Engineer: The surface this nanobody covers on adenosine 5'-phosphosulfate reductase, from the Bacteroidota/Chlorobiota group, spans a helix, a neighbouring strand and nearby loops.

The target sequence: MKHQEEFSALVGDIHRQLDEFDQKGLSIVSSSSFQTQSIPLLHILAQYHKPIEVVFLDTGFLFPETHAFRKQLVRELGLHVRIERSDIPHSQQKNSEGIFYYNSDTDYCCHLNKVIPMDRVRKEFDIWISGVRADQSATRASFDPIMTADDGKIRYHPMLYWTSKMIYDYIKEYDLPKHPLHDAGYKSIGCMPCTVSWADEMNRDGRWAGQSKTECGLHTELK

The starting nanobody: QVQLVESGGGLVQAGGSLRLSCAASRSIFNLANMGWYRQAPGKQRELVADIFSEDIIYYADSVKGRFTIARDNAKNTAYLQMNSLKPEDTAVYYCNAERYYSRNPDLWGQGTQVTVSS

The predicted pose of the binder on its target:
């Protein structure tokens, strides 16, 4: 009850911001990883009075459970999803030694399979919404709720100041499903080659274990 | 404009096998994820299997180990091999193509009846 009233106010603020964009005639696209922590934003966008397109970046290396969960959420929430992928076939995503980039150069793998496809799509729209939260990494802590790129495109981060606790409180309050692999020891689920299990809910070490990488380039390379 | 046509359904005794095929009227398989759904009388349509690549395949728990999905992009055809069939597998089976780059990604076939007699 108390949580629902607090969440209703936060949701209302997000919907009013969307109304401001709409009143200016600005077109809106969202992106989502369709993991447990993405669900509150998806639910909030689904409740808006106009459909907002959600981009799902299919890297070709995602867990089948992620695809099934996406289809479940699309059905249950009435989402409008657009599936995007790299133009470069995965058989060609190898270094000069024939080693796949997901093993040899994970930054370039993310660049090819996430950054480039998303950059192509977001150019069709004025506003790009994503579920970035400040508590996820030091890089994301430096973001603003609304950021204007050099080309005049706008990024909107409605979840920026939401905490992990607020995410899970929201999911519980609205009885929303979790990613099937969430309870299988995966707290940060991405591509299969880059995902390892971990119990630490405070960071993203479970995605790039043994590497210095703590952030996918999708949200940093696209300014 | 693009049509999906299922074939290979029919009547089979419990424990038997059937192979469903889904042919596309145009070359779309390099631009789509392929899947099979089923709908029993009085029930909602349910996901049976999806194939995203040869290595990325989803099966519903009720069919794991009995059903195998495959795709042949050169023939624009998806397949569902159904083994050890049970009466509860009785349903209309629908082919689905989930297209990339589309605001309306789902294409559906007309369905093919599978009936498993005890």
């Amino acid at each position: 009850m108390k949580h629902q009233e607090e969440f209703s106010a936060l949701v209302g603020d997000i919907h009013r911001q969307l109304d401001e964009f709409d009143q200016k005639g600005l077109s809106i696209v969202s992106s989502s990883s369709f993991q447990t922590q993405s669900i509150p934003l998806l639910h909030i966008l689904a409740q808006y009075h106009k459909p907002i397109e959600v981009v799902f970046l299919d890297t070709g290396f995602l867990f089948p459970e992620t695809h099934a969960f996406r289809k479940q959420l699309v059905r249950e929430l009435g989402l409008h999803v657009r599936i995007e992928r790299s133009d470069i076939p995965h058989s060609q995503q190898k270094n000069s030694e024939g080693i796949f980039y997901y093993n040899s150069d994970t930054d370039y793998c993310c660049h090819l399979n996430k950054v480039i496809p998303m950059d192509r799509v977001r150019k069709e729209f004025d506003i790009w919404i994503s579920g970035v939260r400040a508590d996820q990494s030091a890089t994301r802590a430096s973001f603003d709720p609304i950021m204007t790129a050099d080309d005049g495109k706008i990024r909107y981060h409605p979840m920026l100041y939401w905490t992990s606790k607020m995410i899970y409180d929201y999911i519980k309050e609205y009885d929303l499903p979790k990613h099937p692999l969430h309870d299988a020891g995966y707290k940060s689920i991405g591509c299969m080659p880059c995902t390892v299990s971990w119990a630490d809910e405070m960071n993203r070490d479970g995605r790039w274990a043994g590497q210095s990488k703590t952030e996918c380039g999708l949200h940093t390379e696209l300014k | 404009q693009v049509q999906l046509v299922e074939s290979g359904g029919g009547l089979v005794q419990a424990g038997g096998s059937l192979r469903l095929s889904c042919a596309a009227s145009r070359s779309i398989f390099n631009l789509a994820n392929m899947g099979w759904y089923r709908q029993a009388p009085g029930k909602q349509r349910e996901l049976v299997a999806d194939i995203f690549s040869e290595d990325i395949i989803y099966y519903a728990d009720s069919v794991k180990g009995r059903f195998t999905i495959a795709r042949d992009n050169a023939k624009n055809t998806a397949y569902l091999q159904m083994n050890s069939l049970k009466p509860e597998d009785t349903a209309v089976y629908y082919c689905n193509a989930e297209r990339y780059y589309s605001r309306n990604p789902d294409l559906w076939g007309q369905g093919t009846q599978v009936t498993v007699s005890s």

Analyst: The target's helix presents Pro64, His67, Ala68, Arg70 and Lys71, and its strand runs from Val81 to Glu84, followed by Arg85. All structures and binding effects here are computed predictions, not experimental results. Numbering is sequential along each chain, with no antibody scheme, and the best design so far serves as the reference.

Engineer: What does p.Tyr100Arg do in CDR3?

Analyst: The modelled interaction gets much weaker. Tyrosine hydrogen-bonds to the target's Asp58 and rests against Asp58, Ile83 and Arg85. Arginine instead pairs with Glu84 and bonds to the Ile83 backbone, but sits near the positive Arg82. The binder shifts, and its Asn30 and Tyr101 lose backbone hydrogen bonds, suggesting that the tyrosine helps position it.

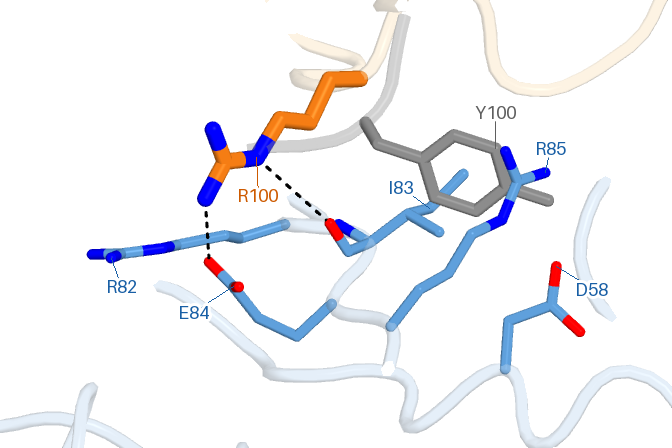
The change p.Tyr100Arg, with the old side chain gray, the new one orange, and target residues including Asp58, Arg82 and Glu84 blue. In every panel, a dashed line is a polar contact in that particular model; the description keeps to bonds found in a majority of the models.

Engineer: And p.Asp50Ala in CDR2 with p.Glu98Tyr in CDR3?

Analyst: That design ranks far lower, with no reliable bound arrangement. Asp50 and Glu98 form salt bridges to the target's Lys71 and Arg70, respectively. Removing both acids probably leaves this positive patch without partners, though their effects cannot be separated.

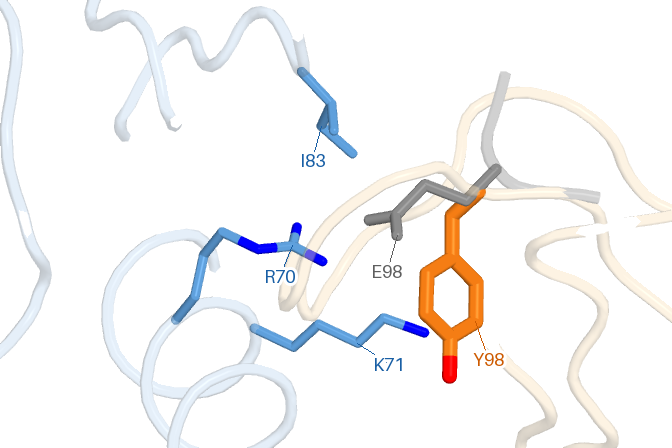
The change p.Glu98Tyr, overlaid on the reference pose, with target Arg70, Lys71 and Ile83.

Engineer: How about p.Arg103Val in CDR3?

Analyst: It is expected to help, and becomes the reference. Arginine makes a salt bridge with the target's Glu53 but lies close to its Arg82. Valine only grazes Glu53 and Val81. Relief from repulsion may outweigh the lost bridge.

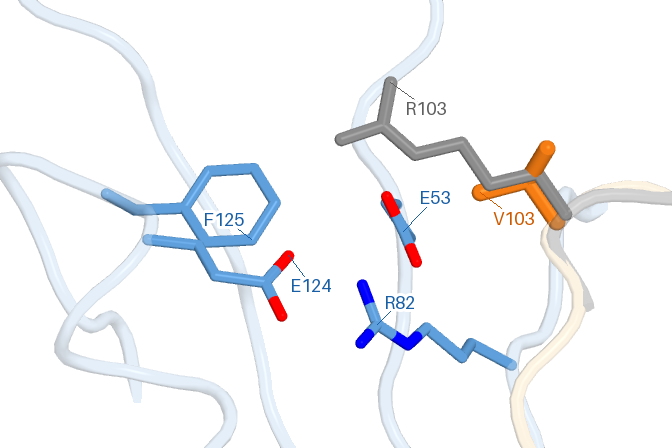
The change p.Arg103Val near target Glu53 and Arg82.

Engineer: What happens with p.Phe52Lys in CDR2?

Analyst: A much weaker binder is expected. The phenylalanine ring lies against the target's His67, whereas the lysine design has no dependable placement. A flexible positive chain probably suits neither that ring contact nor a helix already carrying Arg70 and Lys71.

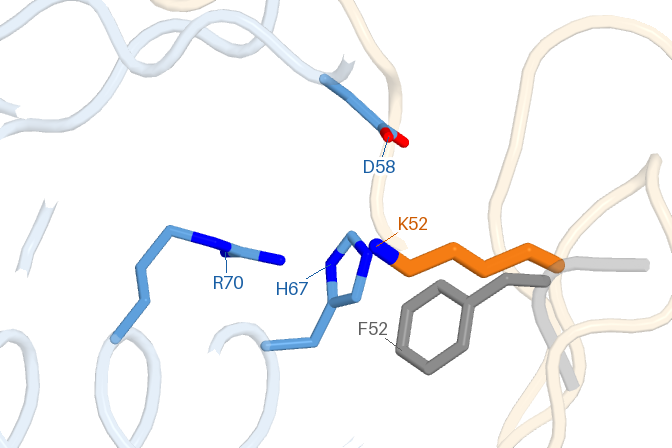
The change p.Phe52Lys, overlaid on the reference pose, with target Asp58, His67 and Arg70.

Engineer: Back in CDR3, what about p.Val103Asp?

Analyst: It ranks far lower. Valine's light touch gives way to a negative charge beside the target's Glu53. Despite some new contacts, the binder's Asn30 loses its bond to Arg85, and Tyr100 its packing against Asp58. With both Glu53 and Arg82 nearby on the target, either charge seems to meet repulsion.

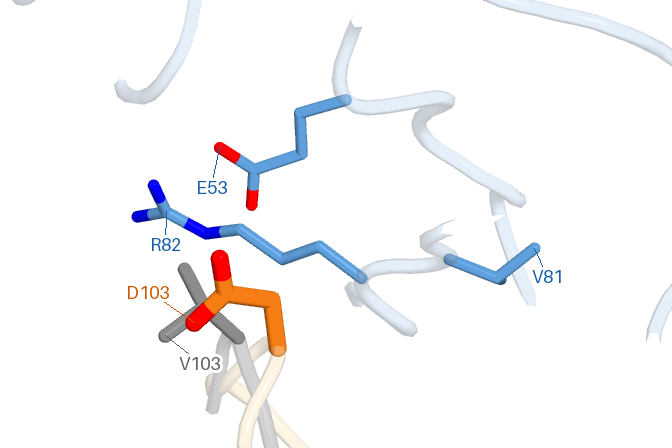
The change p.Val103Asp beside target Glu53, Val81 and Arg82.

Engineer: Suppose p.Asn30Trp in CDR1 comes with p.Tyr101Phe in CDR3.

Analyst: The pair is expected to hurt badly. In the reference, Asn30 and Tyr101 both hydrogen-bond with the target's Arg85. The changes add bulk at one site and remove a hydroxyl at the other, but without a trustworthy modelled complex the cause stays open.

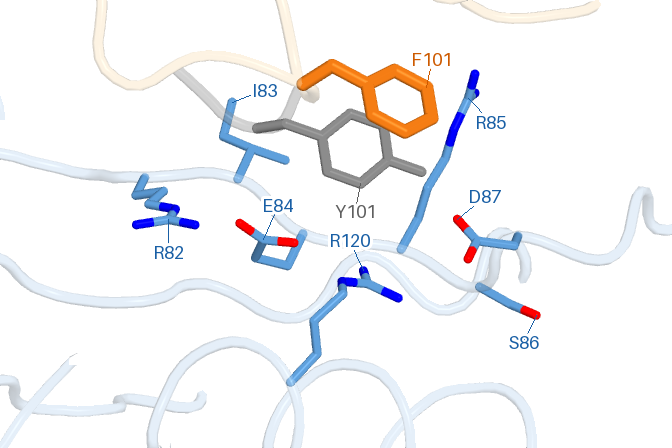
The change p.Tyr101Phe, overlaid on the reference pose, with target Ile83, Glu84 and Arg85.

Engineer: And p.Tyr101Gly alone?

Analyst: The modelled interaction gets stronger, so Gly101 joins Val103 in the reference. Glycine gives up the ring's contacts with the target's Glu84 and Arg85 but keeps the backbone-to-backbone hydrogen bond with Ile83. The binder's Tyr100 now reaches Glu84, and its Asn33 and Glu98 gain contacts with target Lys71, although Asn30 lets go of Arg85. A smaller, more flexible residue may let the loops settle better.

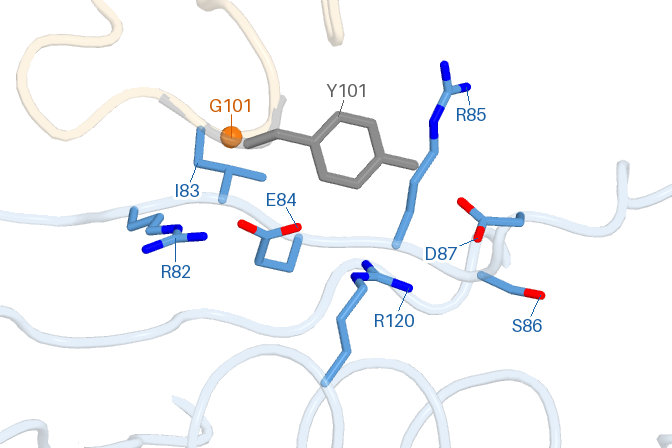
The change p.Tyr101Gly alongside target Ile83, Glu84 and Arg85.

Engineer: What of p.Tyr58Phe in CDR2 together with p.Gly101Thr?

Analyst: This design ranks far lower, which the contacts do not explain. Phenylalanine rests on the target's Pro64 and Ala68 as tyrosine does. Threonine keeps the Ile83 backbone bond and adds packing and a hydrogen bond to Glu84. Neither change can be singled out.

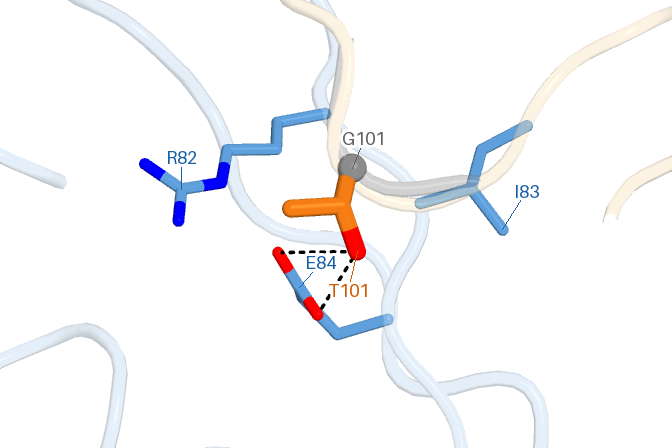
The change p.Gly101Thr with target Arg82, Ile83 and Glu84.

Engineer: How does p.Asp106Glu in CDR3 fare?

Analyst: It ranks about level, and the reference keeps aspartate. Neither acid makes lasting contact with the target. The binder's Asn30 gains a hydrogen bond to target Arg85, without evident benefit.

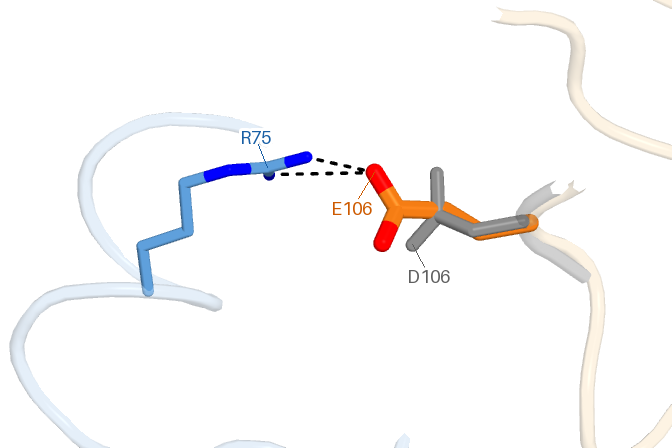
The change p.Asp106Glu with target Arg75.

Engineer: What about p.Glu98Leu and p.Tyr100Leu in the same loop?

Analyst: The modelled interaction becomes far weaker, and no convincing complex emerges. In the reference, Glu98 bridges to the target's Arg70 and Lys71, while Tyr100 bonds to Asp58 and lies along Ile83, Glu84 and Arg85. Leucine offers no charge, hydroxyl or flat ring, so hydrophobic bulk at both sites appears insufficient.

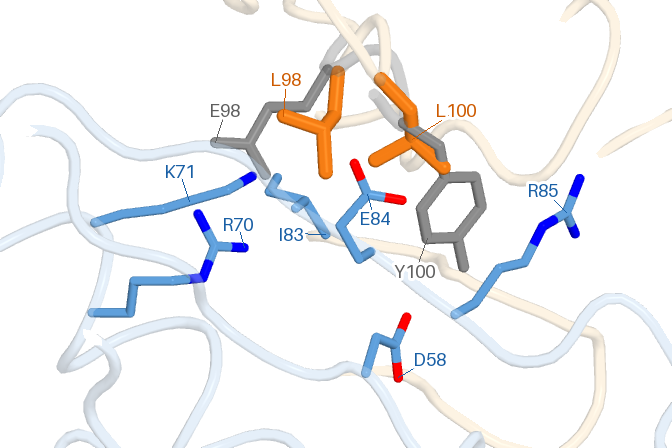
The changes p.Glu98Leu and p.Tyr100Leu, overlaid on the reference pose, with target Asp58, Arg70, Lys71 and Ile83.

Engineer: And p.Glu54Gly in CDR2 with p.Ser102Glu in CDR3?

Analyst: This is expected to be a stronger binder, and both changes enter the reference. Glu54 has no stable target contact, while glycine brushes the target's Gly60. Position 102 only skims Val81 and Arg82 either way. The gains appear in CDR1, where Phe29 and Asn30 hydrogen-bond to target Arg85 and Ala32 meets Ile83, so the benefit may be indirect.

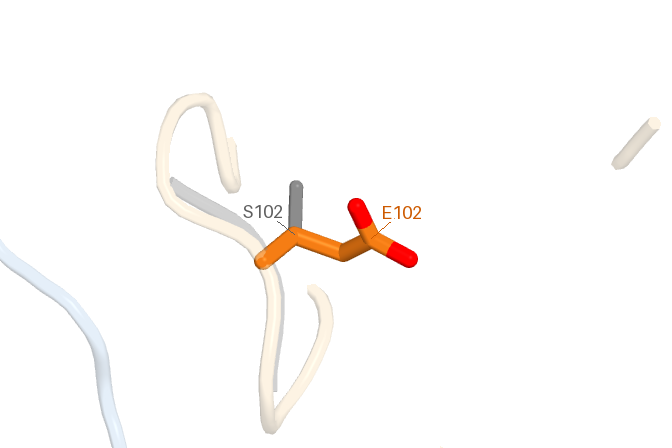
The change p.Ser102Glu, with no target residue near enough to draw.

Engineer: Within CDR1, what does p.Asn33Leu do?

Analyst: It is expected to hurt greatly. Asparagine hydrogen-bonds to the target's Lys71, whereas leucine's side chain cannot, and scarcely reaches Arg70 and Lys71. Other contacts rearrange, and framework Tyr37 picks up a bond to Lys71, apparently an inadequate substitute.

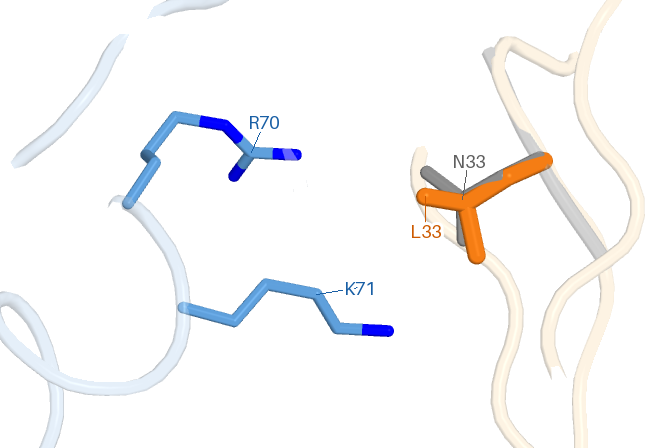
The change p.Asn33Leu beside target Arg70 and Lys71.

Engineer: What if p.Glu102Ser restores the serine in CDR3?

Analyst: The modelled interaction is essentially unchanged, and Glu102 stays. Both residues make only glancing contact with the target's Val81 and Arg82. This points to p.Glu54Gly as the source of the earlier pair's gain.

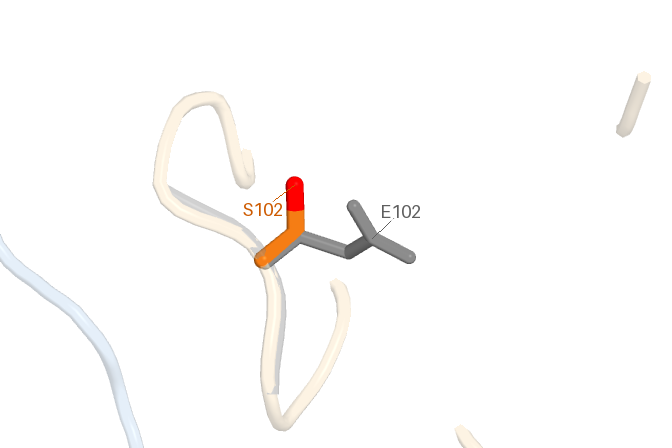
The change p.Glu102Ser, with no target residue within drawing range.

Engineer: How about p.Asp50Trp in CDR2 plus p.Asn96Gln in CDR3?

Analyst: The design ranks far lower and cannot be placed reliably on the target. Both original residues engage the target's Lys71, Asp50 through a salt bridge and Asn96 through a hydrogen bond. Lost charge, crowding or both could be responsible.

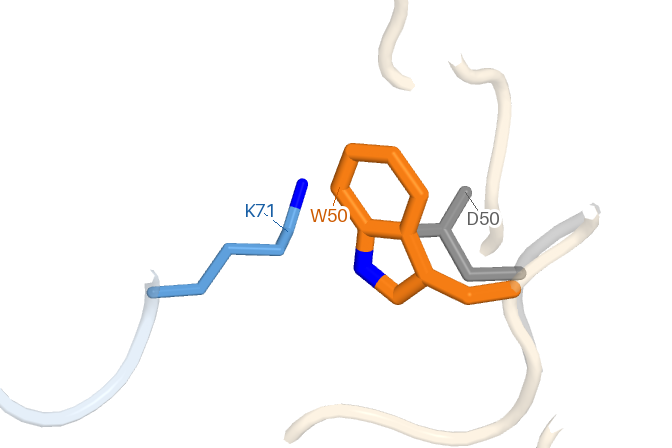
The change p.Asp50Trp, overlaid on the reference pose, with target Lys71.

Engineer: And p.Ser53Asp with p.Tyr58Phe, both in CDR2?

Analyst: A weaker binder is expected. Serine lightly touches the target's Asp58, Gly60 and His90, while aspartate forms a salt bridge with Arg85. However, the binder's Asn30 loses Arg85 and its Ala32 loses Ile83, so the new bridge may compete with CDR1. Phe58 retains the Pro64 and Ala68 contacts, but it appears in two lower-ranking designs and never alone, so the missing hydroxyl could also matter.

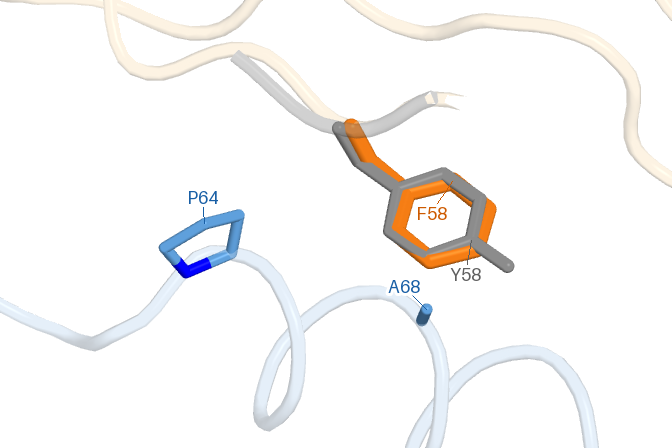
The change p.Tyr58Phe against target Pro64 and Ala68.

Engineer: What does p.Asp50Met do by itself?

Analyst: The modelled interaction gets much weaker. The salt bridge to the target's Lys71 gives way to packing against Pro64 and His67. The binder shifts, forming some new contacts but losing those of CDR1 with Arg85 and Ile83. This single change supports the idea that the acid anchors the arrangement.

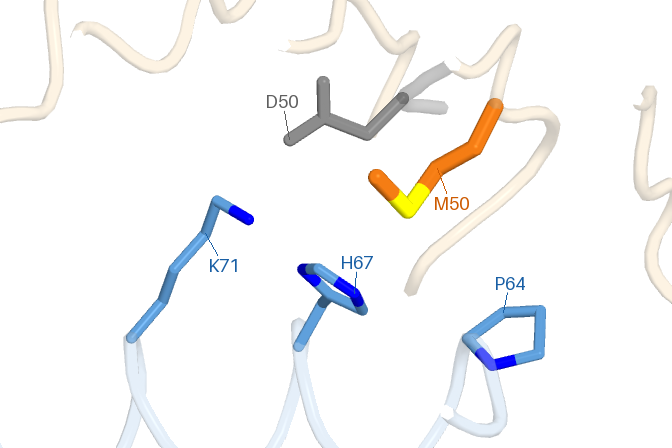
The change p.Asp50Met with target Pro64, His67 and Lys71.

Engineer: And nearby, p.Phe52Arg?

Analyst: It ranks far lower. Phenylalanine lies against the target's His67 and Lys71. Arginine keeps His67 and gains a salt bridge to Asp58, but the binder's Phe29, Ala32 and Asn33 lose contacts. As with lysine, a positive chain seems a poor replacement for the ring.

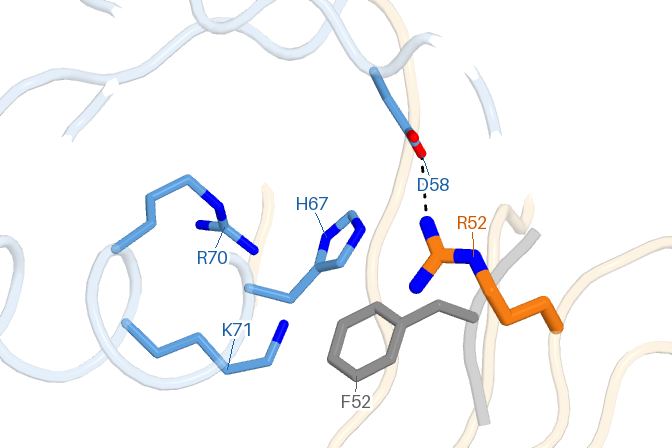
The change p.Phe52Arg among target Asp58, His67, Arg70 and Lys71.

Engineer: Which design is best overall?

Analyst: The one carrying p.Glu54Gly, p.Tyr101Gly, p.Ser102Glu and p.Arg103Val. It ranks far higher than the start, and its interface is predicted with confidence.

Its sequence: QVQLVESGGGLVQAGGSLRLSCAASRSIFNLANMGWYRQAPGKQRELVADIFSGDIIYYADSVKGRFTIARDNAKNTAYLQMNSLKPEDTAVYYCNAERYGEVNPDLWGQGTQVTVSS

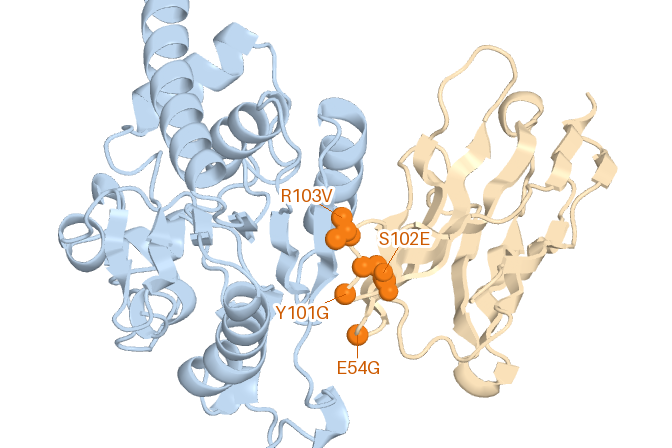
The whole final complex, with the target pale blue, the binder pale orange and the side chains that differ from the start as orange spheres.

Engineer: So what does this target want from a binder?

Analyst: The predictions favor acidic and polar partners for the target's positive helix: Asp50, Asn33 and Asn96 around Lys71, and Glu98 bridging both Arg70 and Lys71. Single changes support Asp50 and Asn33, while the evidence for the other two comes from pairs. Alongside them, the binder's aromatic Phe52 covers His67, and its Ile56 and Tyr58 cover the area around Pro64.

Along the target's strand, they favor Tyr100, with its ring and its hydrogen bond to Asp58, then a glycine at 101 whose backbone pairs with Ile83, and a small neutral residue at 103. Glycine also appears useful at binder position 54, while 102 and 106 tolerate the alternatives examined.

They argue against charge at 103, positive side chains at 52 or 100, and nonpolar replacements for the partners of target Lys71. They also caution against adding a salt bridge at the cost of CDR1's contacts with the target's Ile83 and Arg85.